Shaping an antibody against a Sedimenticola glutaredoxin

A lone aspartate carries the only charge on a mostly nonpolar patch of this Sedimenticola glutaredoxin, where a helix and nearby loops meet an antibody Fv. All structures and binding effects here are computed, and only experiments could confirm them.

Target: MQIELFSSPGCGRCGETAALLEELVLDLDRADIHWRLVDVIEELDYAVALGVLATPAIAIGGRLVHTGAPGRRRLRELIEEAGDG

Starting antibody: VH: QVQLVQSGAEVKKPGASVKVSCKASGYTFDSHAISWVRQAPGQGIEWMGWIHPKYDAANYAQKVQGRVTMTTDRSTSTAYMDLRSLRSDDTAVYYCARNDHEIDSSGNLIFTLDVWGQGTTVTVSS VL: DVVMTQSPLSLPVTLGQPASISCRSSQSLQNSNGISLLNWFQQRPGQSPRRLIYKASTRASGVPDRFSGSGSGTDFTLKISRVEAEDVGFYYCMQTIQLPFTFGGGTKVEIK

A model of the two together, with the target as the first chain:
């Protein structure tokens, strides 16, 4: 499972979302979960392709699943829902 | 000059499928997504979704989810919209439109529909 | 979904006179940088839509300066300072703050 956090230089809530995602991935302790930070400036065509309208945004398995900064419960739900496949 | 040229009008029976083409020219095809919208007679305009040719990635509006497939052929710079299980209320003019985008100083993506095809009339009647 | 409401539905005007079209959204169209993600399109009879205005007030290339957009947040206006015969047709607003993109119901401009 690949989780991608879309961020930008001007994003005020991207840092807290990244910290939350790191904490959650560690808590889940699954060897098949990987995540990366995606700078929308550096990967503009990819961000456009997924329909990223604002940062932060979260994609799982190459599909946008959330726009904005989710709470911990919501982020956990998104990860668990993707894992049910 | 950026241009989107669509395939000709179609007449279909309920239950059939239609595939509309949209040939792009005057820009790098895989640099922009292509939106599909429709306009039923006497109705407003409805966005159906988009596809980005570079990643073959599509986003569909929920109203048409499950009945529409959007694809591209990068070798011919052509986008396609395939609508299945046609109903009489699918009668509309179908447009492709190029998604233009820019980034603001805070890193937000700003989308617009800057160039439109000429439209393809699809008539669904028994 | 963001609901876009236009008024009036029909706008008869005299050639050379101004016209004004309102668009309201069910939620703010401002992004985090304060930019309102509202577009205006013109559709002449029998033609496809043409973009007039984006980002609420930015005129698209090749659009005459008699067209102007104003407003922010939830309340927007398209103005035609001096209506010409070629301006007849339908006008639509569209938001791009979130998916799905949604349009107003349209305003018919006609010469009386």
């Amino acid at each position: 499972m690949q989780i991608e956090l879309f961020s930008s230089p001007g994003c005020g809530r991207c840092g807290e979302t990244a910290a939350l995602l790191e904490e959650l991935v560690l808590d889940l302790d699954r060897a098949d979960i990987h995540w990366r930070l995606v700078d929308v400036i550096e990967e503009l065509d990819y961000a456009v392709a997924l329909g990223v309208l604002a940062t932060p945004a979260i994609a799982i398995g190459g599909r946008l699943v959330h726009t904005g900064a989710p709470g911990r419960r919501r982020l956990r739900e998104l990860i668990e829902e993707a894992g049910d496949g | 000059q950026v241009q989107l040229v669509q395939s000709g009008a179609e007449v279909k029976k309920p239950g059939a499928s239609v595939k509309v083409s949209c040939k792009a020219s005057g820009y790098t095809f895989d640099s922009h997504a292509i939106s599909w919208v429709r306009q039923a007679p006497g109705q407003g305009i409805e966005w159906m979704g988009w596809i980005h040719p570079k990643y073959d990635a599509a986003n569909y509006a929920q109203k048409v989810q499950g009945r529409v497939t959007m694809t591209t052929d990068r070798s011919t710079s052509t986008a396609y919209m395939d609508l299945r299980s046609l109903r009489s209320d699918d009668t509309a003019v179908y447009y492709c439109a190029r998604n233009d985008h820019e980034i603001d100083s805070s890193g937000n993506l700003i989308f617009t529909l800057d160039v439109w095809g000429q439209g393809t009339t699809v008539t669904v009647s028994s | 979904d963001v609901v876009m409401t236009q008024s009036p539905l029909s706008l008869p005007v005299t050639l050379g006179q101004p016209a004004s079209i309102s668009c309201r959204s069910s939620q703010s169209l401002q992004n985090s940088n304060g930019i309102s993600l509202l577009n205006w399109f013109q559709q002449r009879p029998g033609q496809s839509p043409r973009r007039l205005i984006y980002k609420a007030s930015t005129r698209a290339s090749g659009v005459p300066d008699r067209f102007s957009g104003s407003g922010s947040g939830t309340d927007f206006t398209l103005k035609i300072s001096r209506v010409e015969a070629e301006d007849v047709g339908f006008y639509y607003c569209m938001q791009t703050i979130q998916l799905p993109f949604t349009f107003g119901g349209g305003t018919k401009v006609e010469i009386k």

Residues are numbered sequentially along each chain. Each step makes swaps in the baseline, the best design so far, and is compared with it.

What happens with heavy-chain Asn59 to Asp in CDR-H2 and Leu109 to Phe in CDR-H3? The pair is expected to hurt. The ring reaches the target's Val40 and Leu44 but leaves Ala47, and heavy-chain Tyr55 and Ala57 lose the target's Ala49. Extra bulk may shift the fit, or the new charge may suit its nonpolar surroundings poorly.

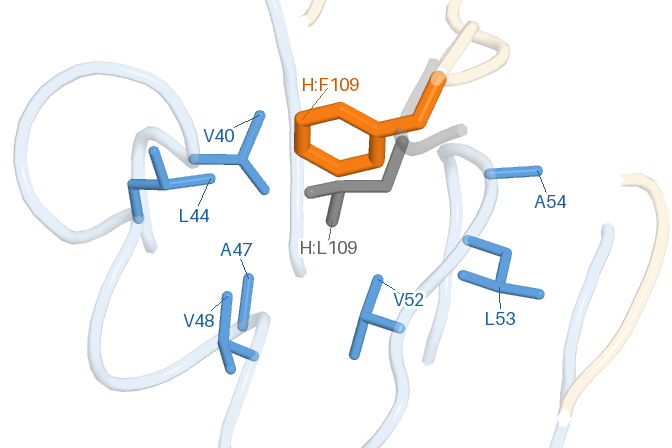
Heavy-chain Leu109 to Phe, with the old side chain gray, the new one orange, and target residues including Val40, Leu44 and Leu53 blue. In every panel, a dashed line is a polar contact in that particular model; the text goes by what most predictions agree on, which may be fewer bonds.

How does heavy-chain Phe111 to Tyr, in CDR-H3, fare? This is expected to be a stronger binder, and it becomes the baseline. The ring still lies against the target's Val48 and Leu53, while the added hydroxyl hydrogen-bonds to the backbone of Val52. That bond probably explains the gain: even a greasy loop offers polar backbone atoms.

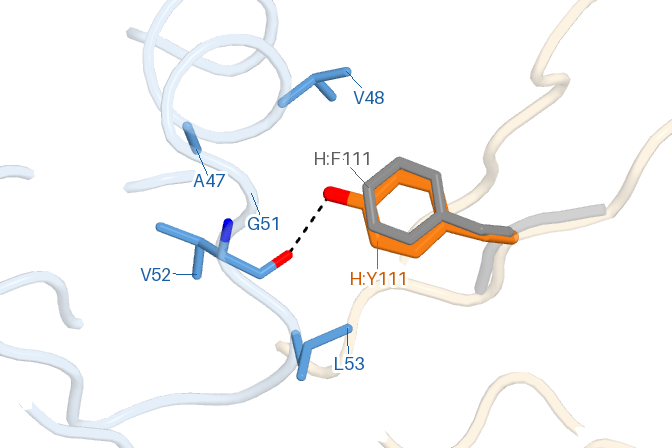
Heavy-chain Phe111 to Tyr beside the target's Val48, Val52 and Leu53.

What about heavy-chain Ala33 to Met in CDR-H1 with Ser105 to Leu in CDR-H3? The design is less likely to bind, by the model. Methionine reaches the target's Val48, while leucine, like serine, only grazes Gly10. Elsewhere, heavy-chain Lys54 loses its packing against the target's Asp45 and heavy-chain Asn59 its hydrogen bond to the target's Ala49 backbone, perhaps outweighing the new contact.

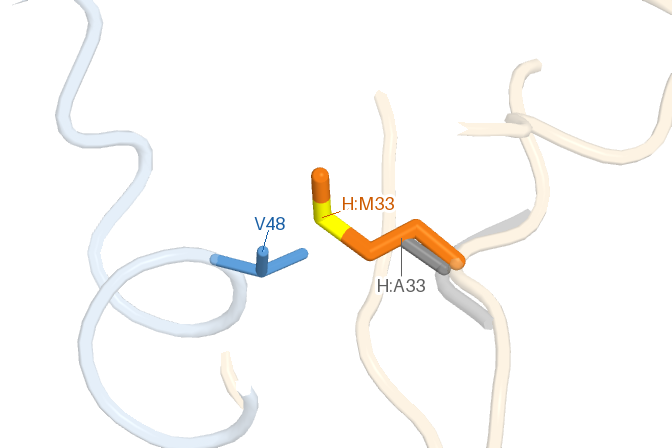
Heavy-chain Ala33 to Met near the target's Val48.

And heavy-chain His52 to Arg in CDR-H2, together with Leu109 to Asn? A far weaker binder is expected, and the model cannot place it reliably. Histidine had covered the target's Val48 and Ala49, and leucine its Val52 and Leu53. Charged or polar replacements plausibly suit these nonpolar spots badly, though either swap could be responsible.

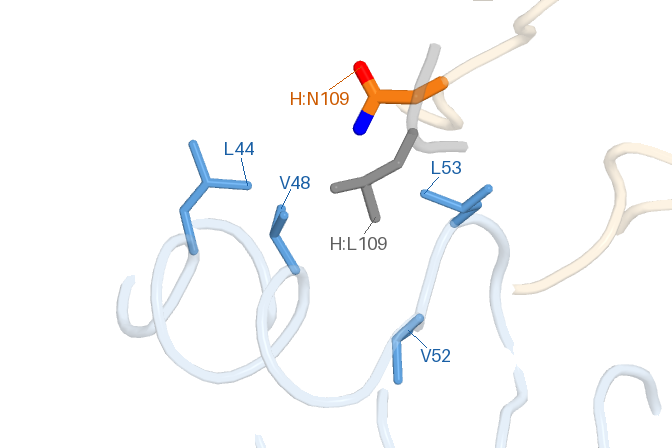
Heavy-chain Leu109 to Asn, shown with the target's Val52 and Leu53.

What comes of heavy-chain His52 to Ile plus Ser106 to Ile in CDR-H3? These are expected to hurt badly, leaving no dependable structure to inspect. The flat histidine ring may fit the target's helix better than a branched chain, or isoleucine may crowd the spot where serine skimmed the target's Ser8 and Thr55.

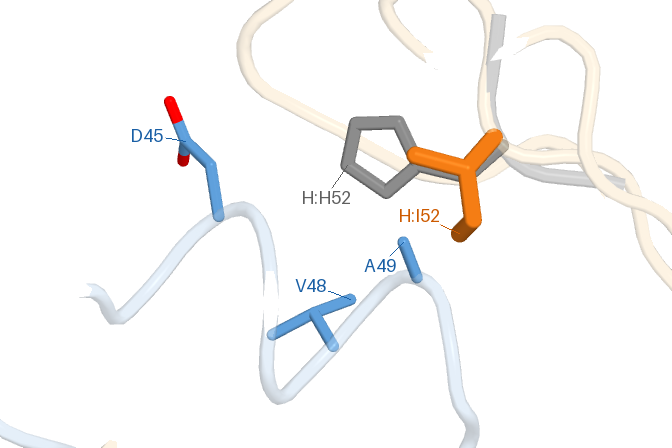
Heavy-chain His52 to Ile, shown with the target's Asp45, Val48 and Ala49.

How about heavy-chain Tyr55 to Leu in CDR-H2, with Ser106 to Glu? The result is expected to be a weaker binder. Leucine keeps the target's Tyr46 and Ala49 but gives up Asp45, and the heavy-chain Asn59 bond disappears. Position 106 gains backbone hydrogen bonds with the target's Ser8 and Thr55, yet the pair is dropped.

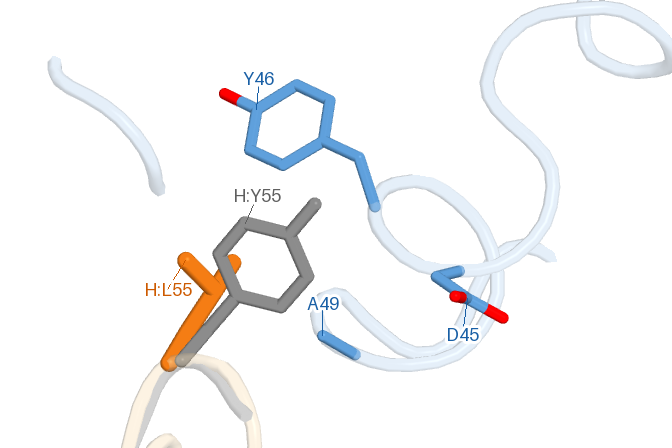
Heavy-chain Tyr55 to Leu beside the target's Asp45, Tyr46 and Ala49.

What does heavy-chain Leu109 to Met do alone? It is expected to make little difference, so leucine stays. Methionine preserves the contacts with the target's Val52 and Leu53, including the backbone pairing with Leu53, and adds Leu44. Heavy-chain Gly107 also bonds to the target's Thr55. Why these additions bring no gain is unclear.

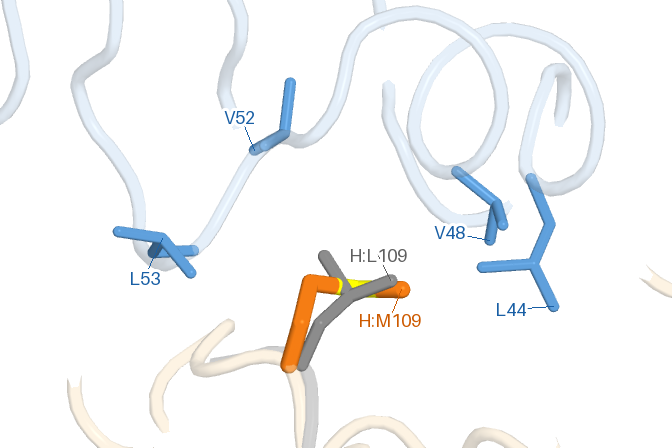
Heavy-chain Leu109 to Met among the target's Leu44, Val52 and Leu53.

What follows from heavy-chain Tyr55 to Val with light-chain Gln98 to Leu in CDR-L3? Binding becomes less likely, by the model. Valine meets the same target residues as tyrosine, Asp45, Tyr46 and Ala49, but presumably covers them less fully, and the heavy-chain Asn59 bond is lost. Light-chain position 98 only brushes the target's Leu53 either way.

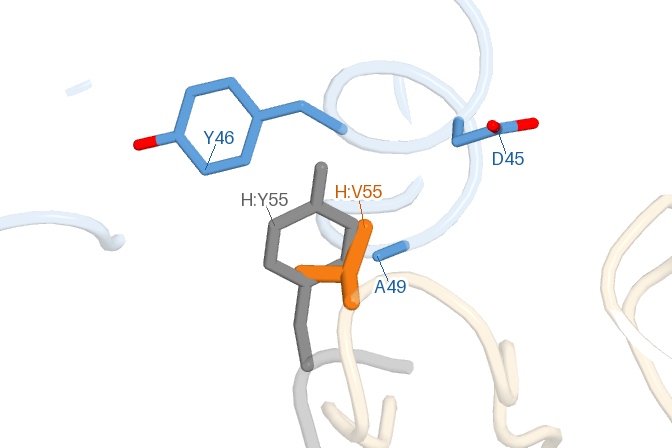
Heavy-chain Tyr55 to Val facing the target's Asp45, Tyr46 and Ala49.

What is the effect of heavy-chain Gly107 to Arg in CDR-H3? It is expected to hurt greatly. Glycine sat lightly by the target's Ser8, Ala54 and Thr55, whereas arginine rests against Ile41. The loop may need glycine's small size or backbone freedom, and isoleucine offers nothing to a positive charge.

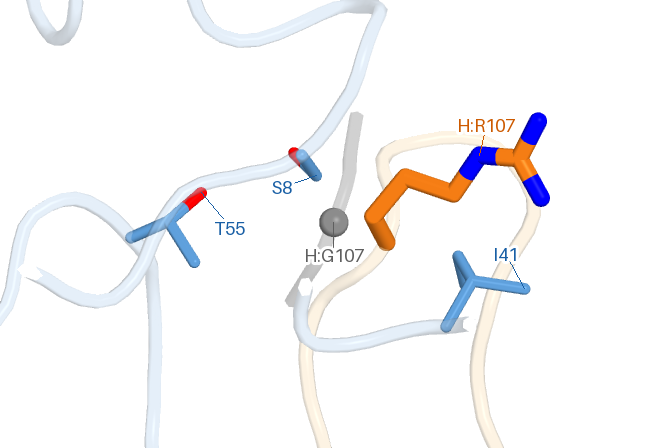
Heavy-chain Gly107 to Arg with the target's Ser8, Ile41 and Thr55.

How does heavy-chain Tyr111 to Leu turn out? This is expected to be a much weaker binder. Leucine holds the target's Leu53 but loses Val48 and the hydrogen bond to Val52, and neighboring CDR-H3 contacts rearrange. Greasiness alone seems insufficient without the ring and its hydroxyl.

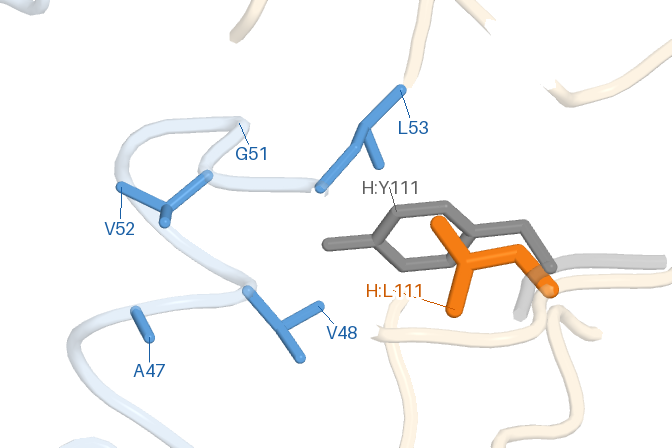
Heavy-chain Tyr111 to Leu near the target's Val48, Val52 and Leu53.

What about heavy-chain Tyr55 to Phe alongside light-chain Leu99 to Phe in CDR-L3? The pair is expected to help, and both swaps enter the baseline. The heavy-chain ring keeps the target's Asp45, Tyr46 and Ala49 without a hydroxyl. The light-chain ring settles onto the target's Gly51 and Leu53, which leucine scarcely reached. Glycine leaves room for a flat ring, a plausible benefit, though the credit cannot be divided.

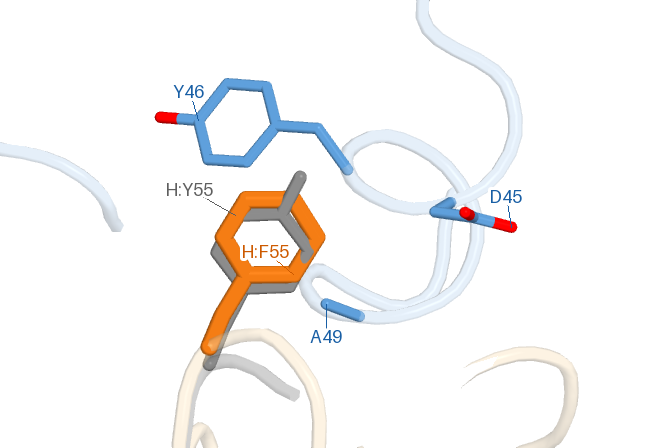
Heavy-chain Tyr55 to Phe against the target's Asp45, Tyr46 and Ala49.

What if heavy-chain Tyr111 to Phe is combined with light-chain Phe99 to Leu? The design is far less likely to bind, by the model. These reversals remove the hydrogen bond to the target's Val52 and loosen the cover over its Gly51 and Leu53. New contacts from heavy-chain Ser106 and Leu109 apparently cannot compensate.

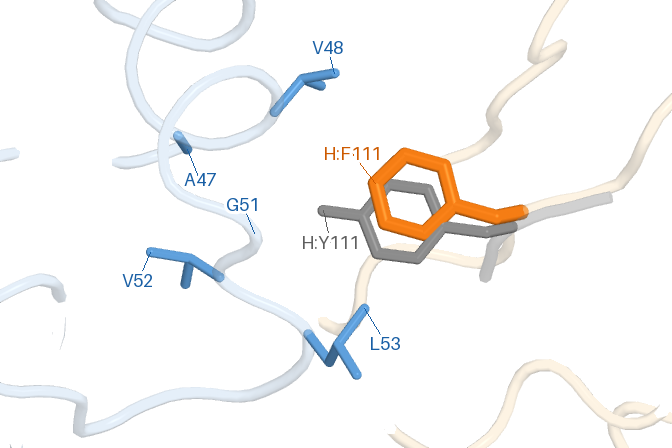
Heavy-chain Tyr111 to Phe by the target's Val48, Val52 and Leu53.

And heavy-chain Phe55 to Asn with Gly107 to Ala? Together they are expected to hurt severely. Small, polar asparagine makes only glancing contact with the helix that the ring covered. Alanine sits near the target's Ser8 and Val40, away from Thr55, and heavy-chain Ile103 loses the target's Ile41. Either swap could drive the decline.

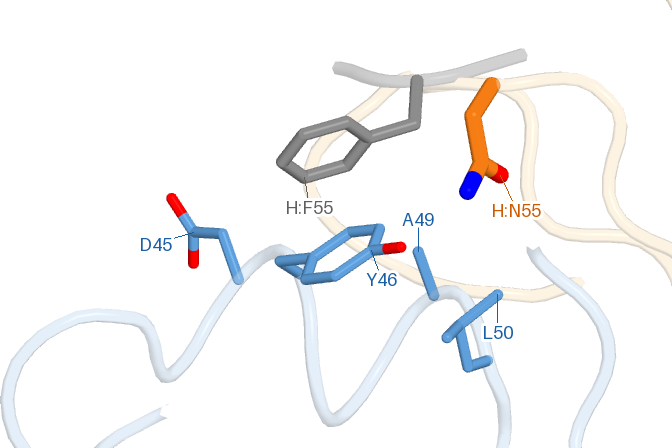
Heavy-chain Phe55 to Asn near the target's Tyr46, Ala49 and Leu50.

What does heavy-chain Phe55 to Leu do by itself? A weaker binder is expected. Leucine trades the target's Asp45 for Leu50, and the heavy-chain Asn59 bond goes. This isolated swap suggests that a ring suits the position, consistent with the leucine, valine and asparagine pairs.

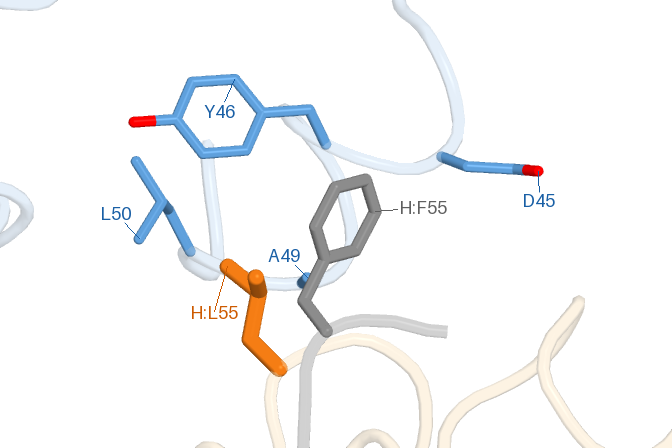
Heavy-chain Phe55 to Leu with the target's Asp45, Tyr46, Ala49 and Leu50.

What happens with heavy-chain Asn59 to Ile and His101 to Val in CDR-H3? The design is more likely to bind, by the model, and both swaps are kept. Isoleucine gives up the bond to the target's Ala49, so that bond appears dispensable. Valine meets the target's Leu44 and Val48 as histidine did, perhaps as a better nonpolar match. Heavy-chain Trp50 shifts from the target's Gly51 to Val48, and heavy-chain Gly107 bonds to the target's Thr55. Neither swap can be credited alone.

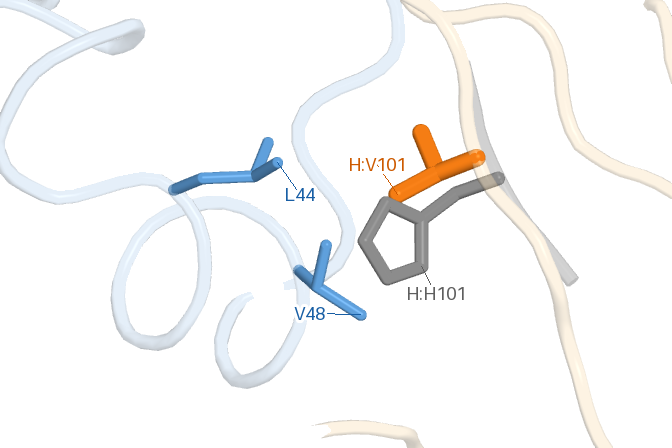
Heavy-chain His101 to Val beside the target's Leu44 and Val48.

That design is the overall best, carrying heavy-chain Phe55, Ile59, Val101 and Tyr111 and light-chain Phe99. It is expected to be a far stronger binder than the start, with a confidently modelled interface.

Final antibody: VH: QVQLVQSGAEVKKPGASVKVSCKASGYTFDSHAISWVRQAPGQGIEWMGWIHPKFDAAIYAQKVQGRVTMTTDRSTSTAYMDLRSLRSDDTAVYYCARNDVEIDSSGNLIYTLDVWGQGTTVTVSS VL: DVVMTQSPLSLPVTLGQPASISCRSSQSLQNSNGISLLNWFQQRPGQSPRRLIYKASTRASGVPDRFSGSGSGTDFTLKISRVEAEDVGFYYCMQTIQFPFTFGGGTKVEIK

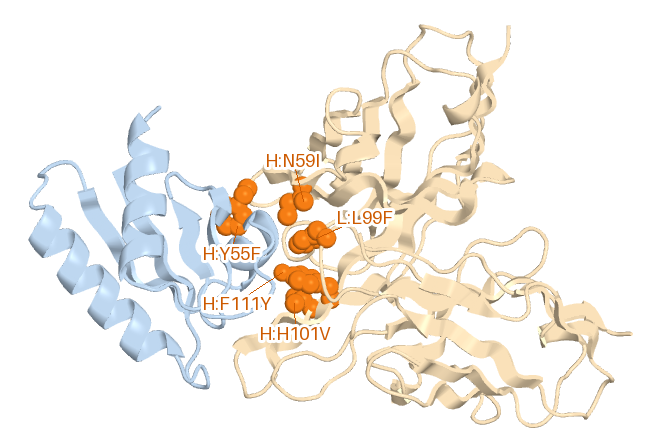
The final complex, with the target pale blue, the antibody pale orange and changed side chains as orange spheres.

For the target's helix, the predictions favor an aromatic ring at heavy-chain 55 and nonpolar cover from heavy-chain Trp50, Val101 and Ile103, with His52 retained and Lys54 forming a salt bridge to the target's Asp45. For the following loop, they favor heavy-chain Tyr111 bonding to the target's Val52 backbone, leucine or methionine at heavy-chain 109 pairing with the target's Leu53 backbone, heavy-chain Gly107 beside the target's Thr55, and light-chain Phe99 over the target's Gly51. They disfavor removing the rings at heavy-chain 55 and 111, enlarging heavy-chain Gly107 and, less certainly, bringing new charges against the nonpolar surface.